Mutations in a nanobody designed against a Micromonosporaceae carrier domain

The target is a carrier domain-containing protein from Micromonosporaceae, and the sequence used may represent a single domain of it. The binder is a 116-residue nanobody (VHH), numbered sequentially along its chain.

Target sequence: MDTSDTTDLRGRLADLVSEATGGEVAATDLLTGGSMVALGVDSLGLLRMVDAIESEYDVEVELNGPGRPLDTLDDLVALLTAAVPDDTR

Starting nanobody: EVQLVESGGGLVQAGGSLGLSCSASGLTIPNNIMGWYRQAPGKQREFVARILNEELTSYADTVKGRFTISRDNAKNTVYLQMNSLKPEDTAVYYCSSLTLLLIRYWGQGTLVTVSS

Modelled complex:
Amino acid sequence: MDTSDTTDLRGRLADLVSEATGGEVAATDLLTGGSMVALGVDSLGLLRMVDAIESEYDVEVELNGPGRPLDTLDDLVALLTAAVPDDTR
Amino acid sequence: EVQLVESGGGLVQAGGSLGLSCSASGLTIPNNIMGWYRQAPGKQREFVARILNEELTSYADTVKGRFTISRDNAKNTVYLQMNSLKPEDTAVYYCSSLTLLLIRYWGQGTLVTVSS
Repeated sequence: MDTSDTTDLRGRLADLVSEATGGEVAATDLLTGGSMVALGVDSLGLLRMVDAIESEYDVEVELNGPGRPLDTLDDLVALLTAAVPDDTR
Repeated sequence: EVQLVESGGGLVQAGGSLGLSCSASGLTIPNNIMGWYRQAPGKQREFVARILNEELTSYADTVKGRFTISRDNAKNTVYLQMNSLKPEDTAVYYCSSLTLLLIRYWGQGTLVTVSS
């Protein structure tokens, strides 16, 4: 996945999170940038979200680096773009 | 204190089989993503297998059909059954647990050597 276009990444991540909830949380709601837990993503949804993201992007999702909680869709975007800033394709 | 302890590594001939286990203490695993990763000398750590629950497992393409991840929540243990082993599978295998708080824990690793 080319990370040079974060708009496409953000949209794809919104779809992945929505699918992880079985559609209970709409991608359009996630795109507003609100807290995923506040929007209704439950524990199983979070686990399914992580499984989908790690499978698609080959990354390790975690909070135990220095920094911030993964609470919003934009936090996920920042995680993925920070992980691969020098890798093209 | 959280600990993940891998066991079952060793030397095995190509085409052989080996079962790894990872026992967790200091946390319970039913709500965690459990996984196996591996790192060969001079290479980056790579994903091998991941399990959310009995219906949701994922595998790296290089191990599909040969490796099986499973979990026994009552024993707080996750397993990796490795069949049809190849020399390219030689690596240190690490157990991983990702909690609902998105905190990831790693085991110390267990060495698997596949001889040709």

The site spans target helix residues S43, L44, L47, R48, V50, D51, E54 and S55 and the loop from E60 to N64, a surface that mixes aliphatic side chains with acidic ones. All structures and effects described here are computed predictions, and none has been checked by experiment. Each candidate is made from the running best and compared with it. Mutations always refer to the binder.

1. N31H/L98F/L101F scores below the starting design. The mutations put a histidine in CDR1 and replace CDR3 leucines with larger, rigid aromatic rings. Neither the start nor this candidate settles into a reliable pose on the target, so no contact explains the difference and no single mutation can be blamed. The start remains the running best.

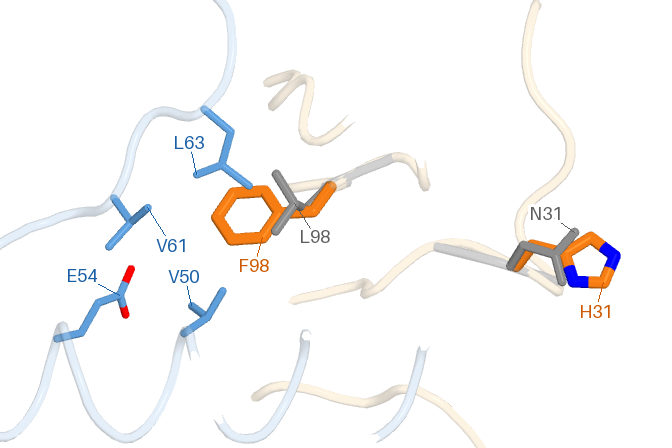
L98F and N31H near target V50, E54, V61 and L63, with the old binder laid onto the new pose; in the close-ups, old side chains are gray, new ones orange and target residues blue. Here and below, any dashes link polar atoms that lie close in one sampled model; only those that persist from model to model count as bonds in the text.

2. R104K gives a predicted loss. Lysine keeps the positive charge at this CDR3 position but lacks the flat guanidinium group with which arginine can donate several hydrogen bonds at once. The placement of the binder is uncertain with either residue, so that difference is only a possible cause. Arginine stays.

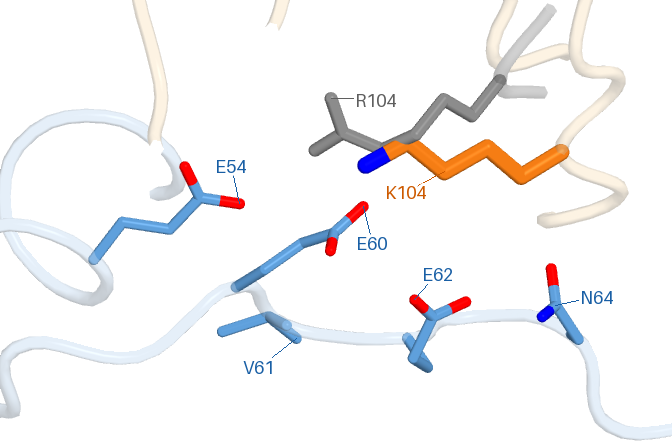
R104K with target E54, E60, V61, E62 and N64.

3. With S58D, the modelled interface deteriorates. A small neutral hydroxyl in CDR2 becomes a carboxylate, which could be unwelcome near an acidic site, but there is no dependable pose in which to check this. The mutation is dropped.

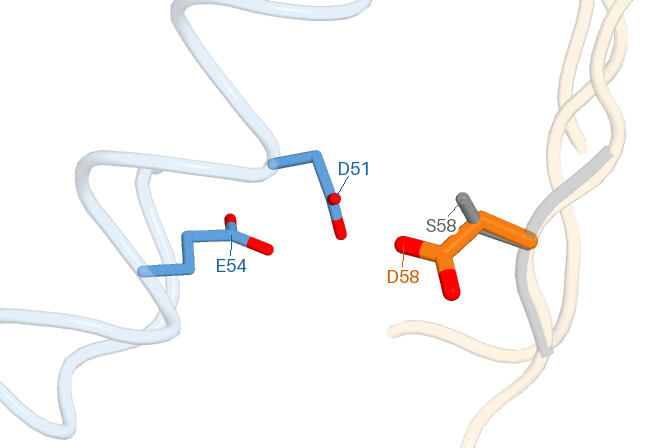
S58D beside target D51 and E54, with the old binder laid onto the new pose.

4. R104E also scores below the start. It reverses the charge at this CDR3 position, and the complex remains poorly defined. Since the charge-preserving lysine fares worse than arginine too, charge alone is unlikely to account for the preference. The start is retained.

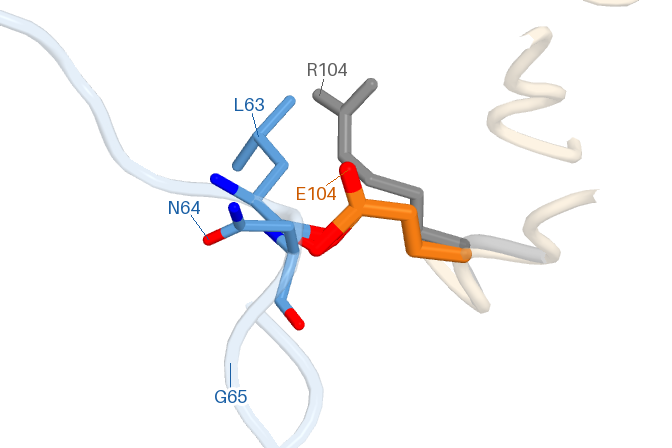
R104E near target L63, N64 and G65, with the old binder laid onto the new pose.

5. I33L is predicted to stabilize the complex. The binder now adopts a well-defined pose, in which L33 of CDR1 lies against V50 and D51 on the target helix. Leucine and isoleucine have the same size and similar hydrophobicity, but leucine branches one carbon farther from the backbone. That shape probably fits the helix surface better or lets CDR1 sit more comfortably. This candidate becomes the running best.

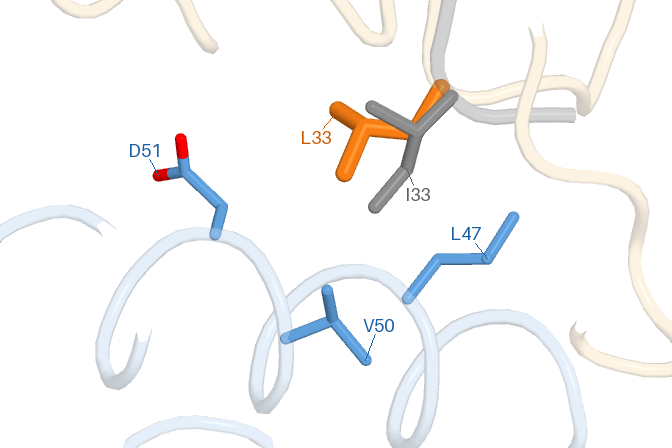
I33L with target L47, V50 and D51.

6. L52K makes the modelled interaction much weaker. In the running best, L52 of CDR2 rests on target L44 and L47, and with lysine the defined pose disappears. The likely reason is that a charged amine is a poor partner for these leucines, perhaps made poorer by the positive charge of nearby target R48. Leucine is kept.

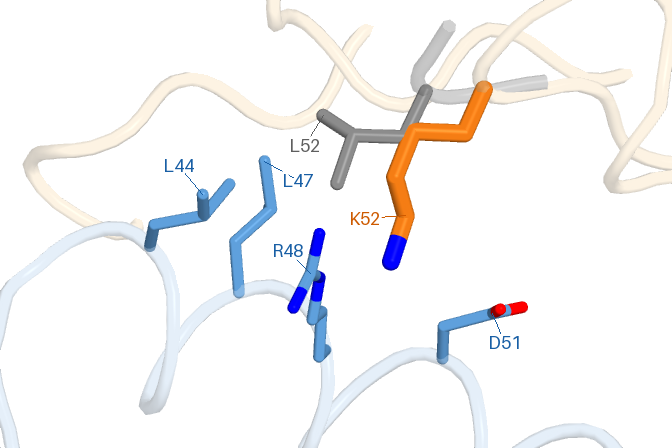
L52K with target L44, L47, R48 and D51.

7. N31D leaves the modelled interface about as good as before. N31 in CDR1 lies against target L44, whereas aspartate only grazes target L47. Elsewhere, binder L102 gains packing against target L46 and binder R104 loses its salt bridge to target E62. These shifts may offset one another, and the asparagine contact appears dispensable. The running best is unchanged.

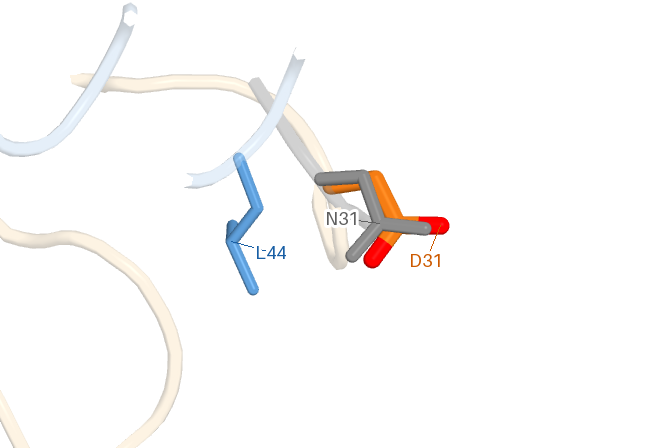
N31D with target L44.

8. For L33G/L101T/I103L, the result is a predicted loss. Beforehand, binder L33 covers target V50 and D51, while in CDR3 L101 brushes target L63 and I103 meets target N64. Afterwards the binder has no reliable placement. Removing the side chain at position 33 is a plausible cause, given candidate 5, but the CDR3 mutations may contribute as well. None is carried forward.

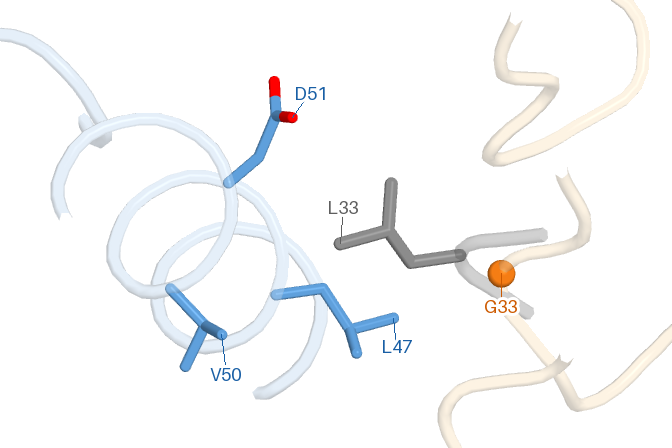
L33G with target L47, V50 and D51.

9. R104S is predicted to destabilize the complex severely. In the running best, binder R104 forms salt bridges with target E54 and E62, packs against E62 and hydrogen bonds to the backbone of target V61, while its own backbone bonds to target N64. It thus ties the target's helix and loop together. Serine has neither the reach nor the charge to do so, which probably explains why the pose is lost. R104 stays.

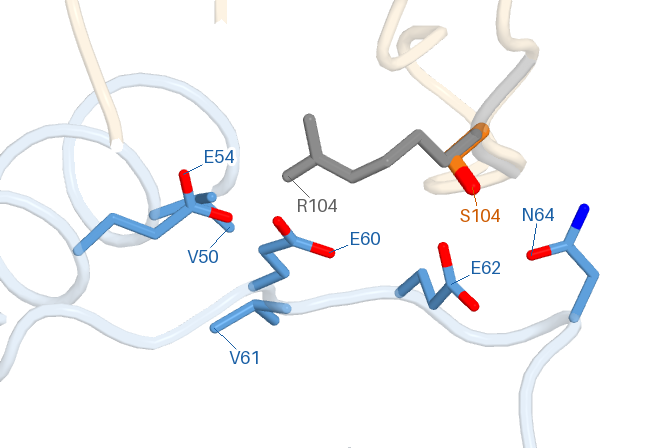
R104S with target V50, E54, E60, V61, E62 and N64, the variant laid onto the earlier design's pose.

10. L56W scores about level with the running best. Like leucine, tryptophan at this CDR2 position lies against target R48, and its ring NH adds a hydrogen bond to target D51. However, binder L33 loses its packing on target V50, and binder R104 its salt bridge to target E62. The larger ring seems to be accommodated at the expense of contacts elsewhere, and it is not adopted.

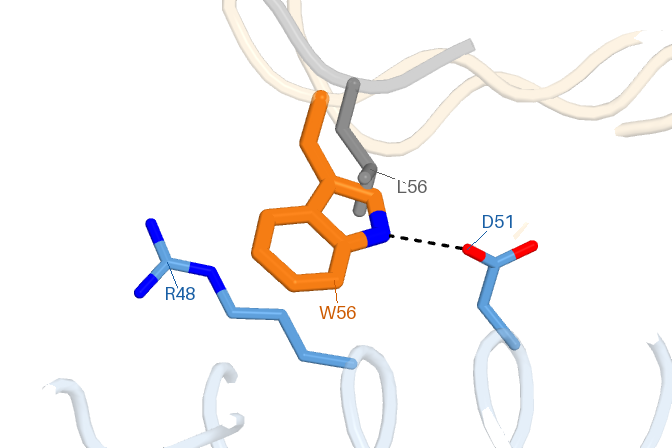
L56W with target R48 and D51.

11. The R50K mutation weakens the modelled interaction. R50 in CDR2 forms salt bridges with target D51 and E54, hydrogen bonds to the D51 backbone and to target S55, and packs against E54. Lysine preserves these polar contacts, with its packing shifted to D51. The losses lie around it: binder L33 leaves target V50, and the hydrogen bonds from binder Y37 to target E54 and from binder S58 to target D51 disappear. Arginine may therefore hold the helix in a position that suits its neighbours, and it is retained.

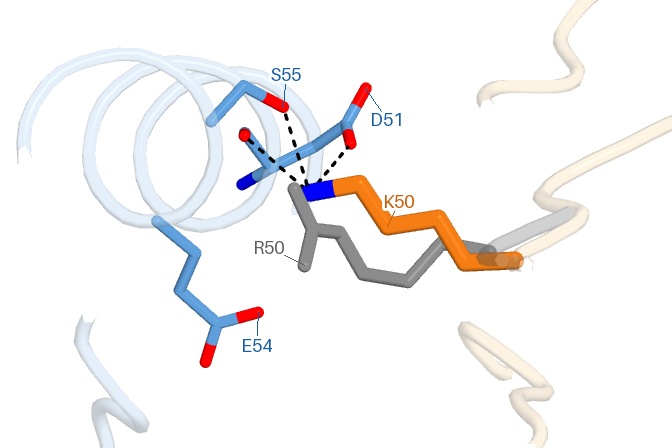
R50K with target D51, E54 and S55.

12. R104V scores far below the running best. The salt bridges to target E54 and E62 and the bonds to the target loop give way to an undefined pose. A short hydrophobic residue fares as poorly as the short polar serine. Together with the lysine and glutamate results, this suggests that the position needs arginine's combination of length, charge and hydrogen-bonding geometry. Valine is discarded.

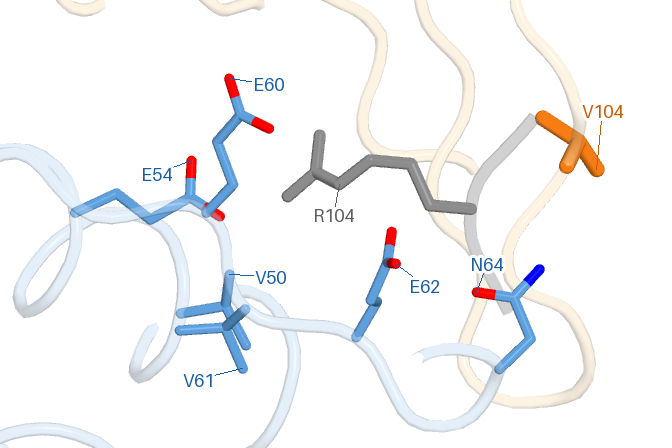
R104V with target V50, E54, E60, V61, E62 and N64, the variant laid onto the earlier design's pose.

13. With L100P, the modelled interface improves. L100 in CDR3 lies against target S43 and L47, and proline keeps only the S43 contact, so added packing does not explain the gain. Proline restricts the backbone and may favor a CDR3 shape that fits the site. L100P joins I33L in the running best.

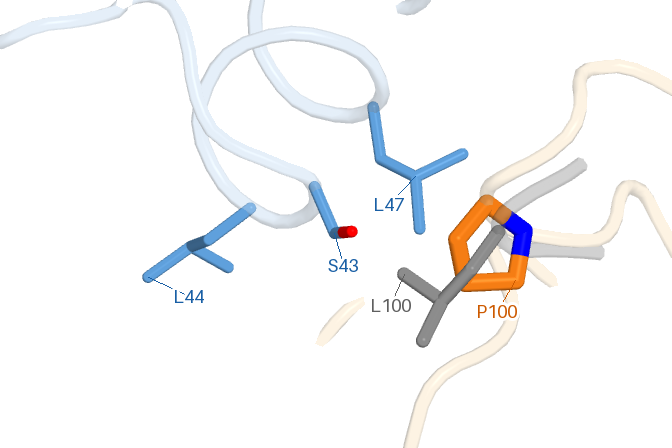
L100P with target S43, L44 and L47.

14. L102R brings a large predicted loss. L102 in CDR3 packs against target L63 and L70 and makes a backbone-to-backbone hydrogen bond with L63. With arginine, the binder no longer has a dependable pose. A long, charged side chain is presumably costly to bury among these leucines, even though the site as a whole is acidic. L102 is kept.

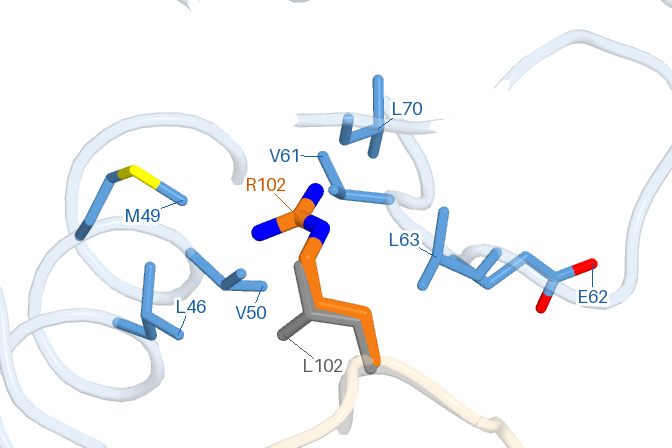
L102R with target L46, M49, V50, V61, E62, L63 and L70, the variant laid onto the earlier design's pose.

15. I103P has no clear effect on the predicted stability of the complex. Isoleucine packs against target N64, whereas proline makes only glancing contact with target E62 and N64. CDR3 rearranges around it: binder P100 gains packing on target L46 and L47, and binder R104 trades its packing on target E62 for a backbone hydrogen bond to that residue. Binder L102 loses both its packing and its backbone bond with target L63. The exchange appears roughly even, and the running best stays as it is.

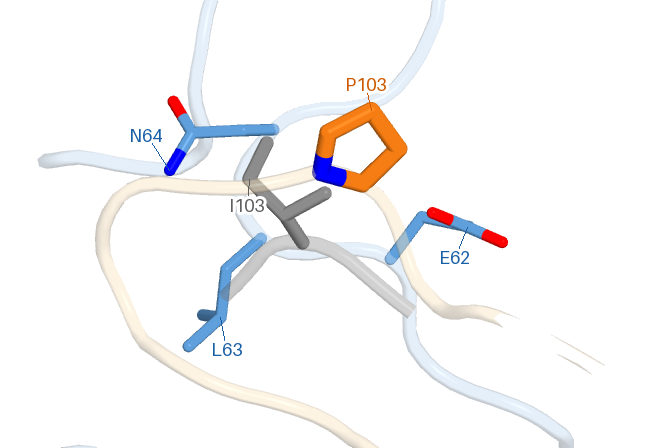
I103P with target E62, L63 and N64.

16. L98I/L101N/I103P makes the modelled interaction stronger. In CDR3, I98 keeps leucine's contacts with target L47 and V50 but gives up the one with target E62. The light contact at position 101 moves from target L63 to N64, and P103 again just grazes target E62 and N64. Binder P100 gains packing on target L47 and a backbone hydrogen bond to target N64, and binder R50 gains packing on target D51. As in candidate 15, binder L102 loses its hold on target L63 and binder R104 its packing on target E62. Because I103P alone is neutral, the gain probably requires L98I, L101N or both, possibly in concert with the proline. All three are carried forward.

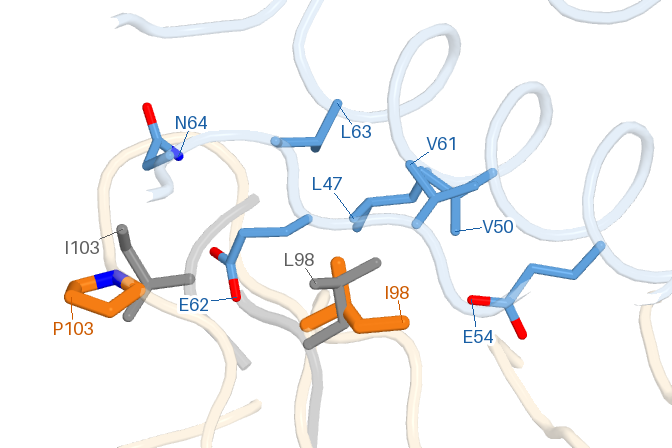
L98I and I103P with target L47, V50, E54, V61, E62, L63 and N64.

17. After N53D, the modelled interface is essentially unchanged. N53 in CDR2 has no persistent contact with the target, and aspartate only brushes target R48. The opposite charges form no salt bridge, perhaps because this position lies too far toward the edge of the interface. Asparagine remains.

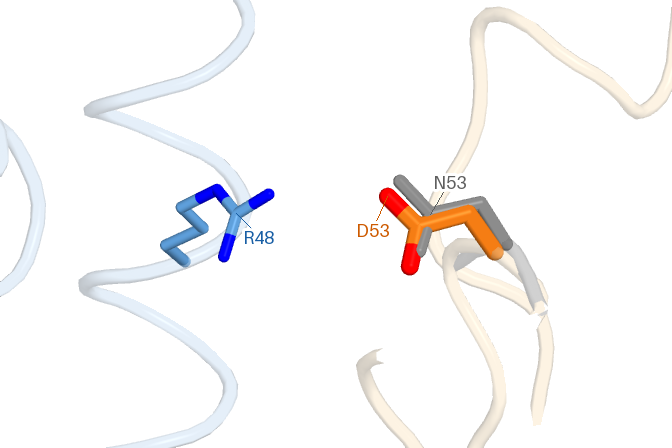
N53D with target R48.

18. L33T/P103R/R104E causes the modelled interface to deteriorate sharply. In the running best, binder L33 covers target L47, V50 and D51, and binder P103 lightly meets target E62 and N64. Binder R104 forms a salt bridge with target E54 and hydrogen bonds to target V61 and E62. The candidate has no reliable pose. Threonine is smaller and more polar than leucine, and glutamate at 104 would face the target's own carboxylates, so both are plausible causes, though their shares cannot be separated. An arginine at the adjacent position does not rescue the combination, which is dropped.

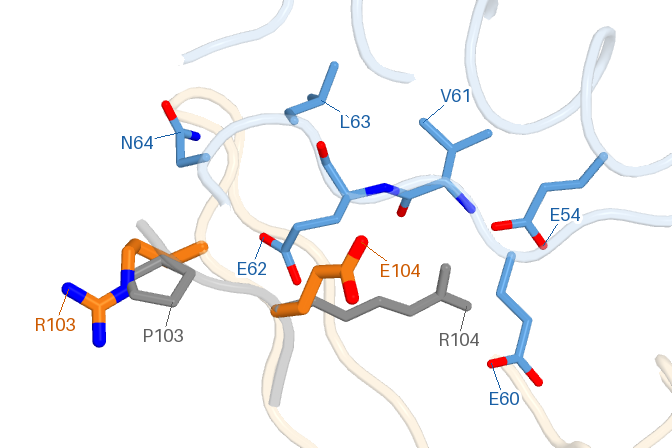
R104E and P103R with target E54, E60, V61, E62, L63 and N64, the variant laid onto the earlier design's pose.

19. I29F yields a predicted gain. Neither isoleucine nor phenylalanine at this CDR1 position makes steady contact with the target. Elsewhere, binder I98 gains packing on target L63 and binder R104 on target E60, while binder P100 loses its backbone bond to target N64. The effect is presumably indirect, with the aromatic ring perhaps altering how CDR1 supports the neighbouring loops. The mutation enters the running best.

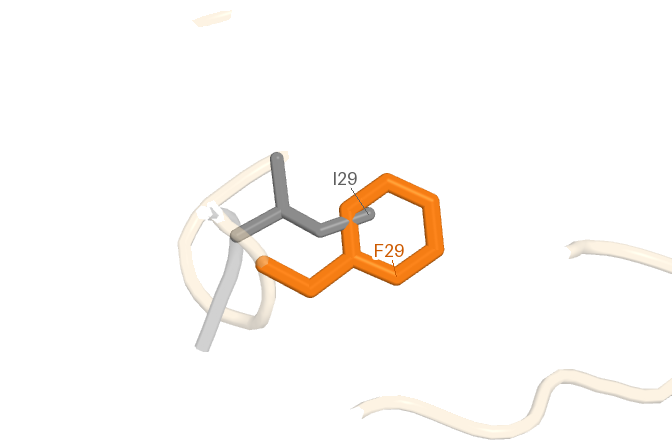
I29F, with no target residue close enough to be drawn.

The best design overall is candidate 19, which carries I29F/I33L/L98I/L100P/L101N/I103P. It scores far above the start, and its interface is predicted with confidence.

Final nanobody: EVQLVESGGGLVQAGGSLGLSCSASGLTFPNNLMGWYRQAPGKQREFVARILNEELTSYADTVKGRFTISRDNAKNTVYLQMNSLKPEDTAVYYCSSITPNLPRYWGQGTLVTVSS

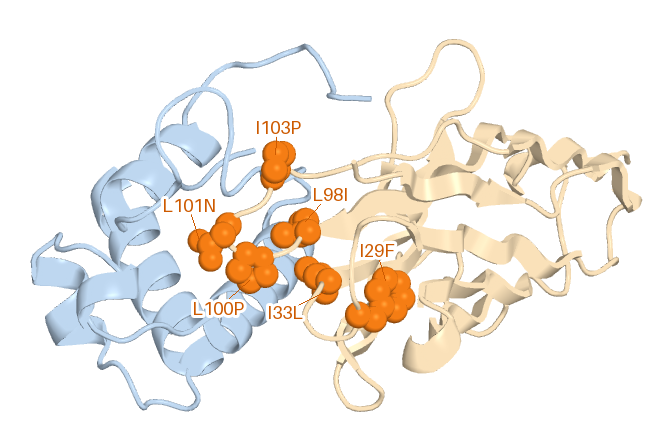
The whole final complex, with the target in pale blue, the binder in pale orange and the side chains that differ from the start as orange spheres.

The predictions favor a binder that covers the target's hydrophobic helix face with aliphatic side chains. Binder L33 sits on target L47, V50 and D51, binder L52 on target L44 and L47, and binder I98 on target L47, V50 and L63. Shape matters here, since leucine is preferred to isoleucine at 33. Binder P100 extends the cover to target S43, and binder L56 rests on target R48 and D51, where tryptophan is tolerated without benefit.

For the acidic part of the site, the predictions favor arginine at binder positions 50 and 104. R50 engages target D51, E54 and S55, and R104 links target E54 to the loop at E60 to E62. Around them, binder S58 hydrogen bonds to target D51 and binder Y37 to target E54, while the framework residues R45 and W106 meet target E60, by a salt bridge and by packing respectively. The backbone of binder L102 bonds to target N64. Loop shape also seems to count, as proline at 100 and phenylalanine at 29 help without adding contacts of their own.

The models argue against replacing either arginine, even with lysine, against shortening or reversing the charge of residue 104, and against positive charges at binder positions 52 and 102, which face target leucines. More tentatively, they disfavor aspartate at 58 and small residues at 33. Aspartate at the peripheral positions 31 and 53 makes little predicted difference.